# Mutating a nanobody against a Klosneuvirinae sulfhydryl oxidase

The nanobody covers a mostly helical surface of a Klosneuvirinae sulfhydryl oxidase, along with a neighbouring loop. Nonpolar and aromatic side chains sit there among lysines and asparagines.

Target sequence: MRPEVWGPHAWIFLHSITMNYPDKPSNQDKKEMKDFFSSLKYVLPCDKCSKNLQKHMIKYPLTDNVLSSRDSLIRWLIDIHNEVNRDNNKPIYSYSTAKNKLENLYK

Starting nanobody: QVQLVESGGGSVQAGGSLRLSCAASGKLDFFDVLGWFRQAPGKEREGVAALLPFFGGTYYADSVKGRFTVSLDNAKNTVYLQMNSLKPEDTALYYCAAGDLTGLKFLDPNGYYYWGQGTQVTVSA

The predicted pose of the binder on its target:
């Protein structure tokens, strides 16, 4: 299925999920978030997109440190998003710039 | 300060096509949202299309959906508006704009703080 149809909406959705993650997550919060992203990389409606997400998650693994706070999870997904944008010749952003753009969505 | 300069306007017969370009003195991907607006004589300025450089989303007024396409060429630092199947009611002064994203009102002029001077599009019946 064409990524240009679903991709931008998926990014807004996925980033919103990370912004809602608890600042001090419980063990259950960490498990649920890990299970979600671990499955997501196999189910994207584009085989190339799924394989690319798997590749980027090897470079930026979803570790216990990443899952330890909201801020570290937001940073992790921004790193993943920047790698996907780099592959597609789209703009990439520093953490602080990207986080500000995400916060502006909900102002 | 960033300067925006539109080009590609002109006169065309109904059913025709035009491509508007907007060049900038500063990097366009710095902005949260890039937009095209238009104003016809005796009417209020209205949003036509918007693009989000980071998220990659595009948004269109209902009156232009399926006919107009907004795009960003980051290498050329230029935003485009491809206008197809033009109608006389598309006749207007077209503005390029850049701003910060506030909520999900991408076609609201109040979110935009840099504006070009506009380029005239005239569509004959």

All structures and binding outcomes here are computational estimates, and none has been measured. Residues are numbered sequentially along each chain, without an antibody scheme. Every mutation is in the binder, and each variant is built on and compared with the baseline, the best design so far.

## P53->Y and F54->H

Does this pair reduce the binder's predicted hold on the target? Yes, the hold is reduced.

In CDR2, F54 lies against target H81, Y93, A98, K101 and L102, while P53 grazes target P91 and Y93. The variant has no reliable pose. A more polar ring at 54 may suit this site poorly, though replacing the rigid proline could also matter.

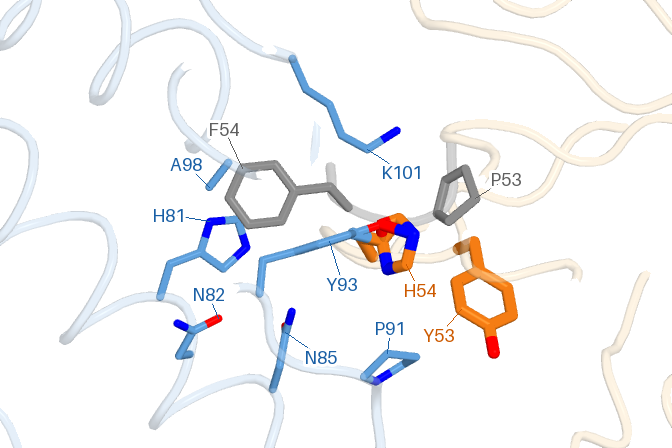
P53->Y and F54->H near target H81, Y93 and A98, with old side chains gray, new ones orange and target residues blue. Each close-up shows one of several predicted models, with close polar atoms joined by dashes; some don't hold up in repeat predictions, and the text doesn't count them.

## P53->T, Y59->F and L101->A

In the model, do these mutations tighten or loosen the complex? Neither; it stays about the same.

T53 hydrogen-bonds to target Y93 and K101, and F59, also in CDR2, meets target H9. In CDR3, the short A101 loses most of leucine's contact with target L105. Gains and losses may cancel, and the baseline stands.

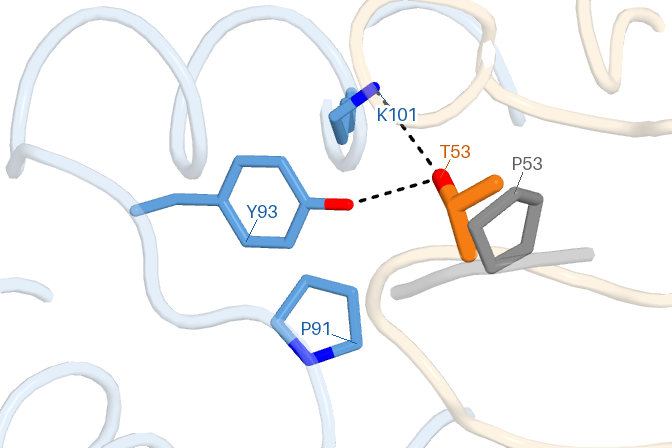
P53->T beside target P91, Y93 and K101.

## D29->N and G57->R

Is predicted binding enhanced by this variant? No, it is diminished.

D29 in CDR1 rests on target P91 and makes a backbone hydrogen bond to target Y93. G57 in CDR2 skims target P8. The variant cannot be placed confidently, and either the lost charge or arginine's bulk could be responsible.

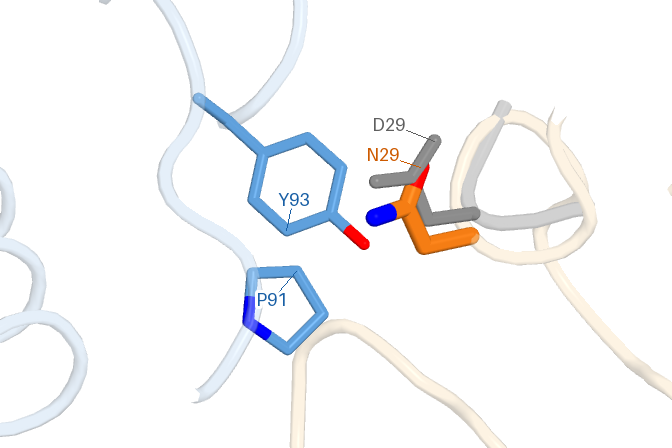
D29->N beside target P91 and Y93.

## D32->N

Does D32->N weaken the modelled hold? No, the hold is essentially unaffected.

In CDR1, D32 forms a salt bridge with target K101 and a hydrogen bond with target N104. Neutral asparagine bonds to the backbone of target K101 instead, suggesting that the charge is dispensable. The mutation is not kept.

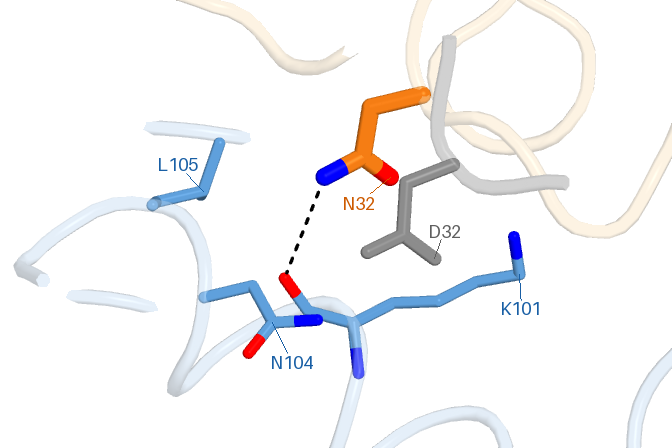
D32->N beside target K101, N104 and L105.

## F55->Y and N110->S

Does this pair tighten or loosen the computed complex? It loosens the complex.

F55 in CDR2 sits against nonpolar target I12, L102 and L105, while N110 in CDR3 has no lasting target contact. With no dependable pose, the contacts cannot show whether the added hydroxyl or the CDR3 change matters.

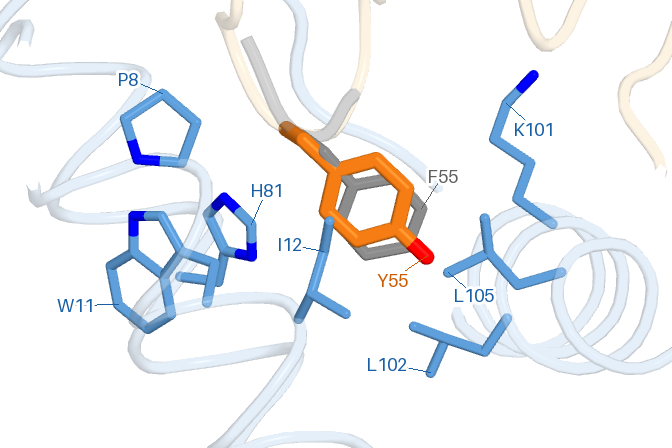
F55->Y among target I12, L102 and L105.

## P53->F and F54->L

Do these mutations enhance predicted binding? No, they diminish it.

Leucine keeps position 54 nonpolar but lacks the flat ring that meets target H81 and Y93, and phenylalanine adds bulk next door. No clear pose emerges. Shape may matter here as well as hydrophobicity.

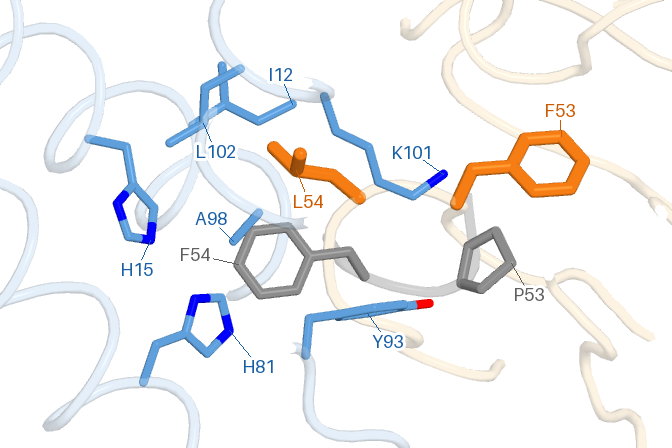
P53->F and F54->L near target H81, Y93 and A98.

## F54->G, L101->M and L104->G

Is the predicted hold reduced by this trio? Yes, it is.

Glycines remove the ring at 54 and the CDR3 side chain at 104, which brushes target L105. Methionine replaces another leucine lying against that same residue. The pose becomes uncertain, plausibly through lost nonpolar packing.

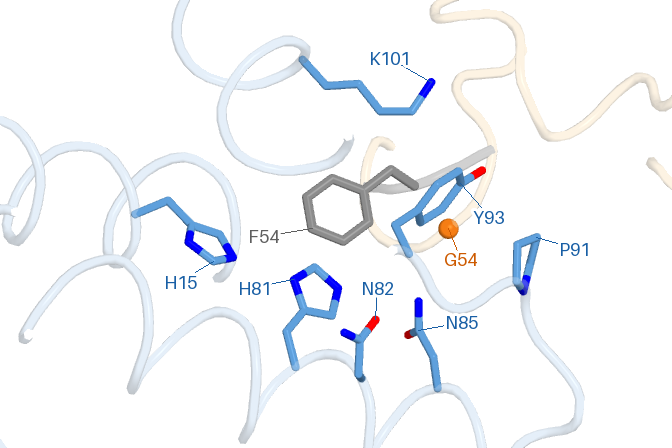
F54->G, overlaid on the baseline pose, near target H81 and Y93.

## F55->Y and T102->S

In the model, is the complex tighter or looser with this pair? It is looser.

Tyrosine now accompanies a small CDR3 change at T102, which only grazes target N104 and K107. The pose is again unreliable. The repeat hints that Y55 suits this particular baseline poorly, although it is not tested alone.

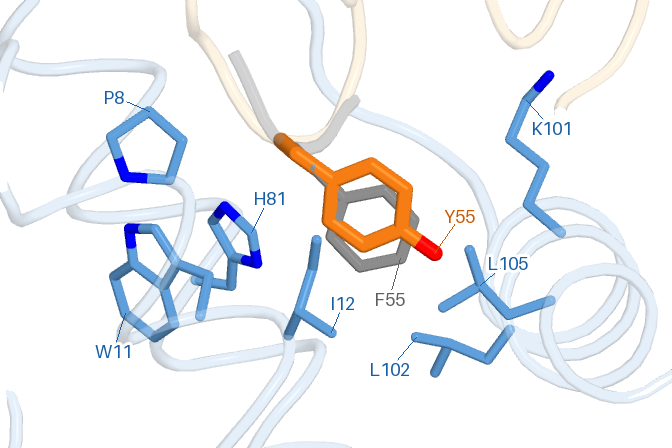
F55->Y near target P8, W11, I12 and L105.

## G103->I

Is computed binding enhanced by G103->I? No, it is diminished.

G103 in CDR3 lightly touches target N104 and L105, and isoleucine alone is enough to leave the pose unresolved. The loop may need glycine's flexibility or lack room for a side chain.

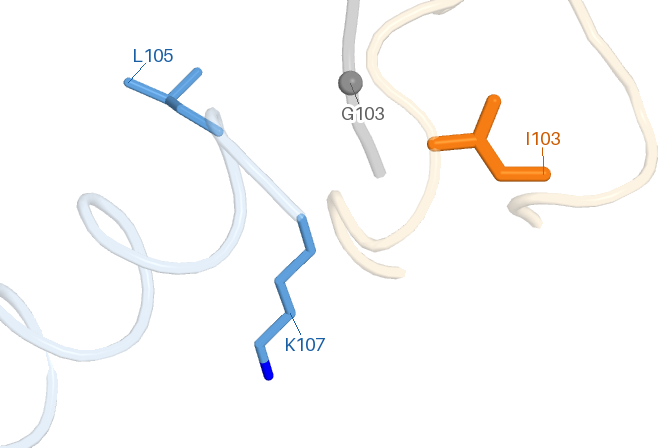
G103->I, overlaid on the baseline pose, near target L105 and K107.

## D29->E, F54->A and G103->L

Do these mutations reduce the expected hold? Yes, they reduce it.

They lengthen the acid beside target P91, remove the ring against target H81 and Y93, and add bulk near target L105. The model finds no trustworthy pose, and any of the three could contribute.

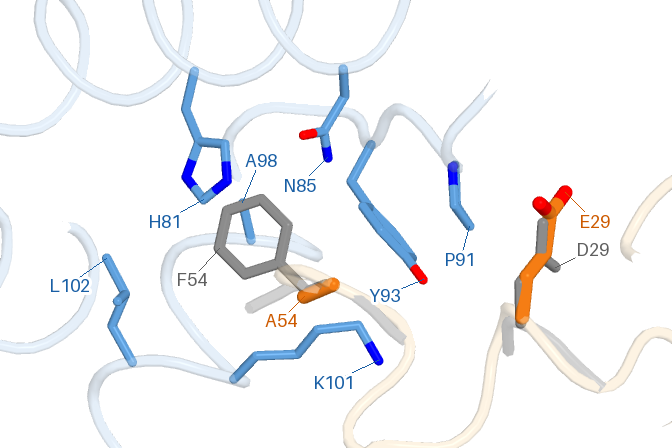
D29->E and F54->A, overlaid on the baseline pose, near target H81, P91 and Y93.

## F54->R and T102->M

Does this variant tighten or loosen the modelled complex? It loosens it.

Arginine brings a charge to the ring's site beside target K101, while methionine replaces a marginal contact. The pose is uncertain, but burying a positive charge near a lysine is a plausible cost.

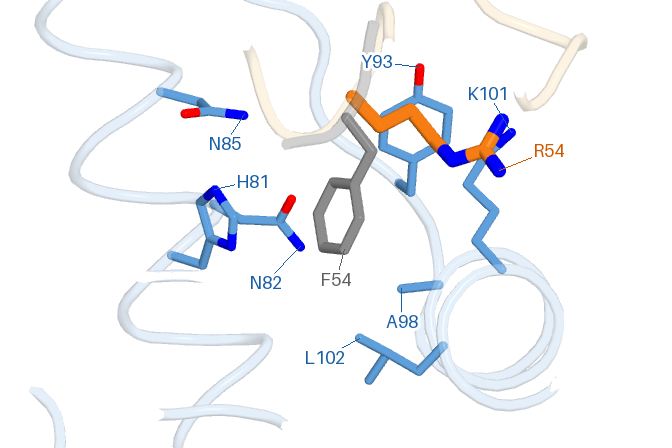
F54->R, overlaid on the baseline pose, near target H81, Y93 and K101.

## D29->A, F55->S and G103->N

Does this trio enhance predicted binding? No, binding is diminished.

Serine is probably too small and polar to replace a ring against target I12, L102 and L105. However, the binder also loses an acid and a glycine, and no reliable pose separates these effects.

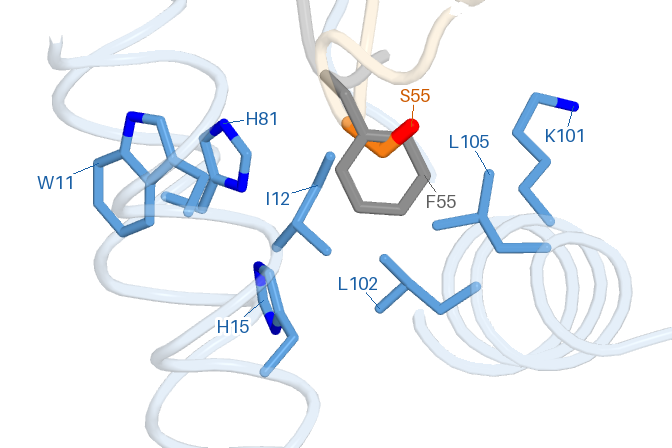
F55->S among target I12, L102 and L105.

## F31->I and D32->N

Does this pair reduce the predicted hold? No, the hold becomes firmer, and the variant becomes the baseline.

I31 keeps a backbone hydrogen bond to target K101, while N32 trades the salt bridge for packing on that lysine and bonding to its backbone. Other CDR1 contacts shift: L28 takes over from F30 in bonding to target K101, F30 meets target N100 and N104, and D29 leaves target P91 and Y93. Since D32->N alone changes little, F31->I appears to matter, by itself or together with N32, perhaps by letting the loop settle differently.

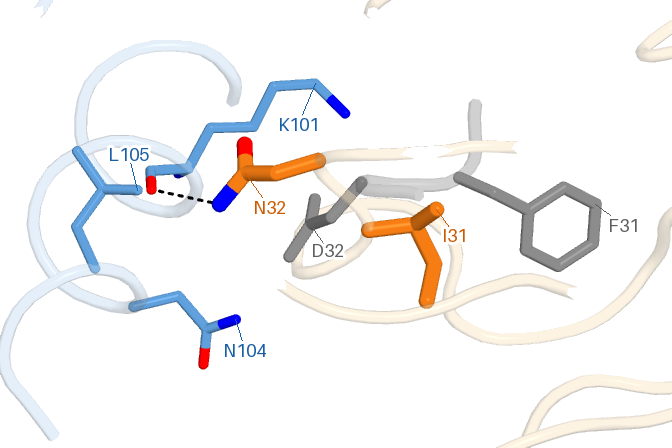
F31->I and D32->N beside target K101, N104 and L105.

## F30->L, F55->Y and D100->K

In the model, do these mutations tighten or loosen the complex? They tighten it, and all three carry forward.

L30 only brushes target N104, and neighbouring D29 now rests on target N100. Y55 keeps the ring's contacts with target P8, I12, L102 and L105, though not W11. In CDR3, K100 hydrogen-bonds to the backbone of target K107, whereas aspartate engages target N104.

Lysine's reach may help, but no single mutation can take the credit. Tyrosine at 55 is evidently acceptable in this setting, despite its presence in two earlier setbacks.

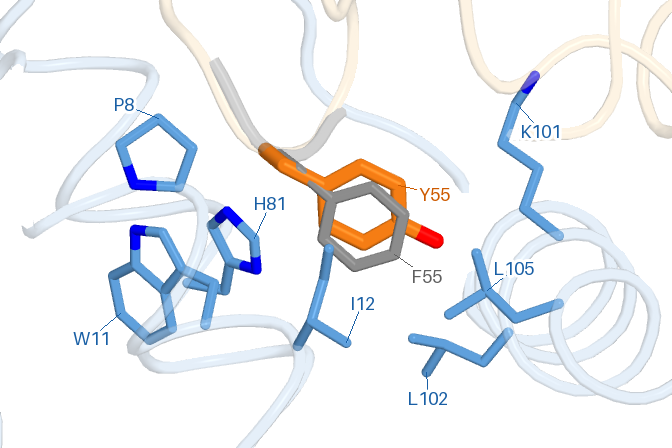
F55->Y among target P8, I12, L102 and L105.

## I31->Y and P53->T

Is predicted binding enhanced by this pair? No, it is greatly diminished.

I31 bonds through its backbone to target K101, and P53 skims target N85, P91 and Y93. The variant has no credible pose. T53 is tolerated in an earlier combination, so suspicion leans toward the bulky Y31, though the baseline has since changed.

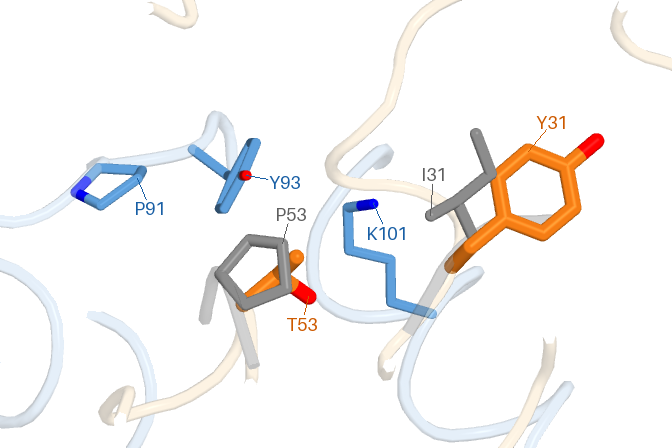
I31->Y and P53->T, overlaid on the baseline pose, near target P91, Y93 and K101.

## F54->G

Does F54->G reduce the modelled hold? Yes, sharply.

F54 lies against target H81, Y93 and A98, with backbone hydrogen bonds to target H81 and N85. With glycine, the binder cannot be placed reliably. This single mutation suggests that the ring anchors CDR2, perhaps also positioning its backbone for those bonds.

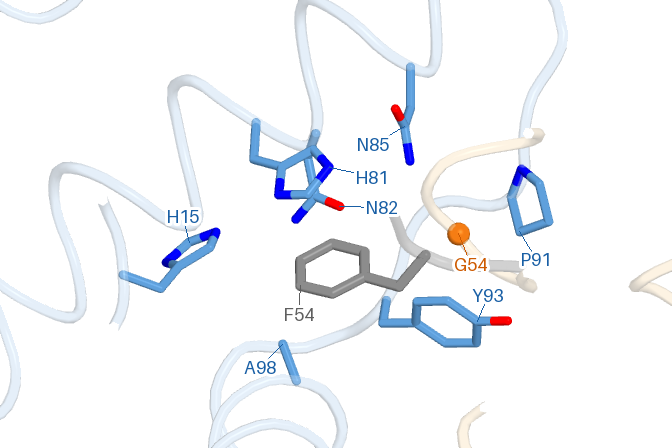
F54->G, overlaid on the baseline pose, near target H81, N85, Y93 and A98.

## Y55->W

Does Y55->W tighten or loosen the computed complex? It loosens it considerably.

Tryptophan retains target I12, L102 and L105 and exchanges target P8 for W11 and H15. Binder F54 and L101 gain packing, while binder N32 loses contact with target L105. These contacts do not explain so large a drop; the bigger ring may strain the fit.

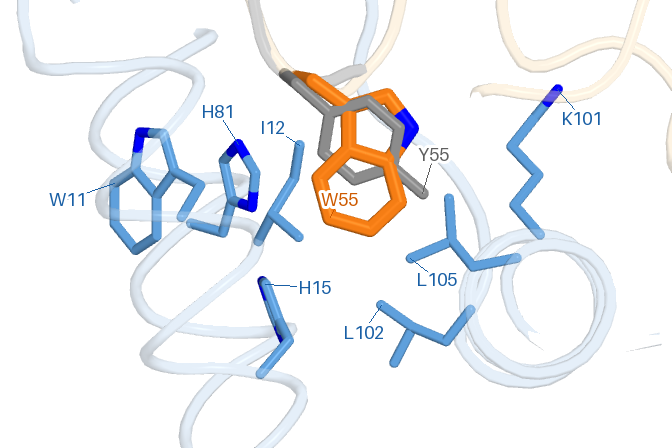
Y55->W among target W11, I12, H15 and L105.

## L101->N

Is predicted binding enhanced by L101->N? Yes, it is enhanced, and the mutation joins the baseline.

Asparagine preserves leucine's packing against target L105 and adds a hydrogen bond to that residue's backbone. A similarly sized side chain with an amide tip probably suits this spot near the helix end, where backbone groups can be free to bond.

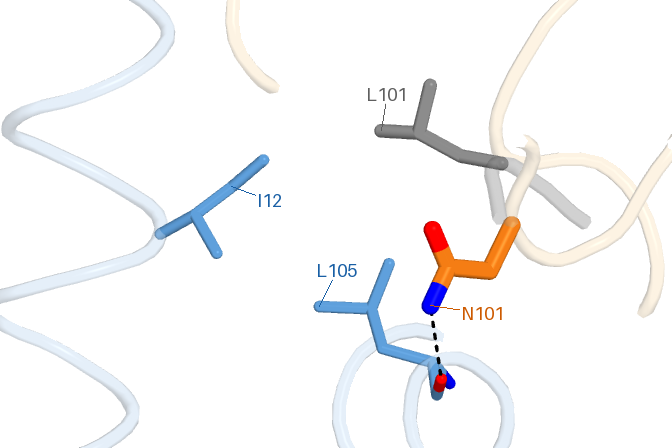
L101->N beside target I12 and L105.

## G57->N

Does G57->N weaken the expected hold? Yes, by a wide margin.

G57 makes only glancing contact with target P8, yet asparagine leaves no convincing pose. Together with the earlier arginine variant, this suggests a tight space or a CDR2 turn that needs glycine.

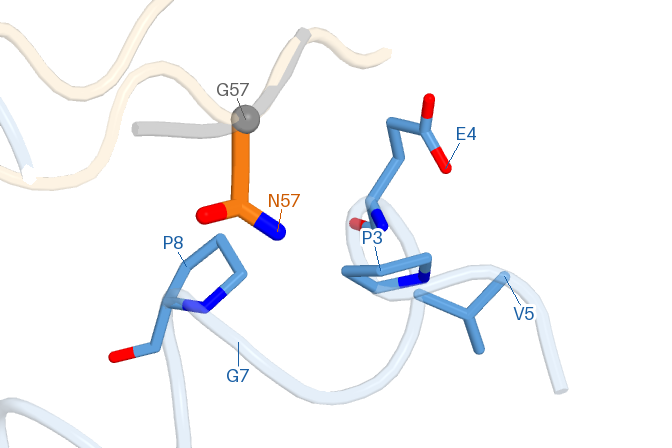
G57->N, overlaid on the baseline pose, near target G7 and P8.

## The final design

The best design carries F30->L, F31->I, D32->N, F55->Y, D100->K and L101->N. It is predicted to bind far better than the starting nanobody, with a confidently modelled interface.

Final sequence: QVQLVESGGGSVQAGGSLRLSCAASGKLDLINVLGWFRQAPGKEREGVAALLPFYGGTYYADSVKGRFTVSLDNAKNTVYLQMNSLKPEDTALYYCAAGKNTGLKFLDPNGYYYWGQGTQVTVSA

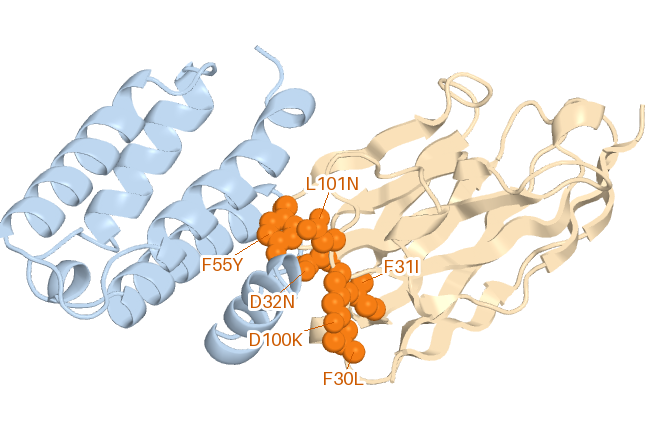
The final complex, with the target pale blue, the binder pale orange and the mutated side chains as orange spheres.

## What this target wants from a binder

The predictions favor two neighbouring aromatic rings in CDR2. Binder F54 lies against target H81, Y93 and A98, and every variant replacing it fares worse. Position 55 covers target P8, W11, I12, L102 and L105 with phenylalanine or, in the final setting, tyrosine.

Around these rings, the predictions favor amides that both pack and bond to the target's backbone: binder N32 at target K101, and binder N101 at target L105. Binder L28 and I31 add backbone hydrogen bonds to target K101. Binder L30, I31 and K100 are supported only as parts of combinations.

The models argue against replacing binder G57 or G103 and against tryptophan at 55. Less certainly, since other mutations accompany them, they also disfavor serine at 55, tyrosine at 31 and large rings at 53.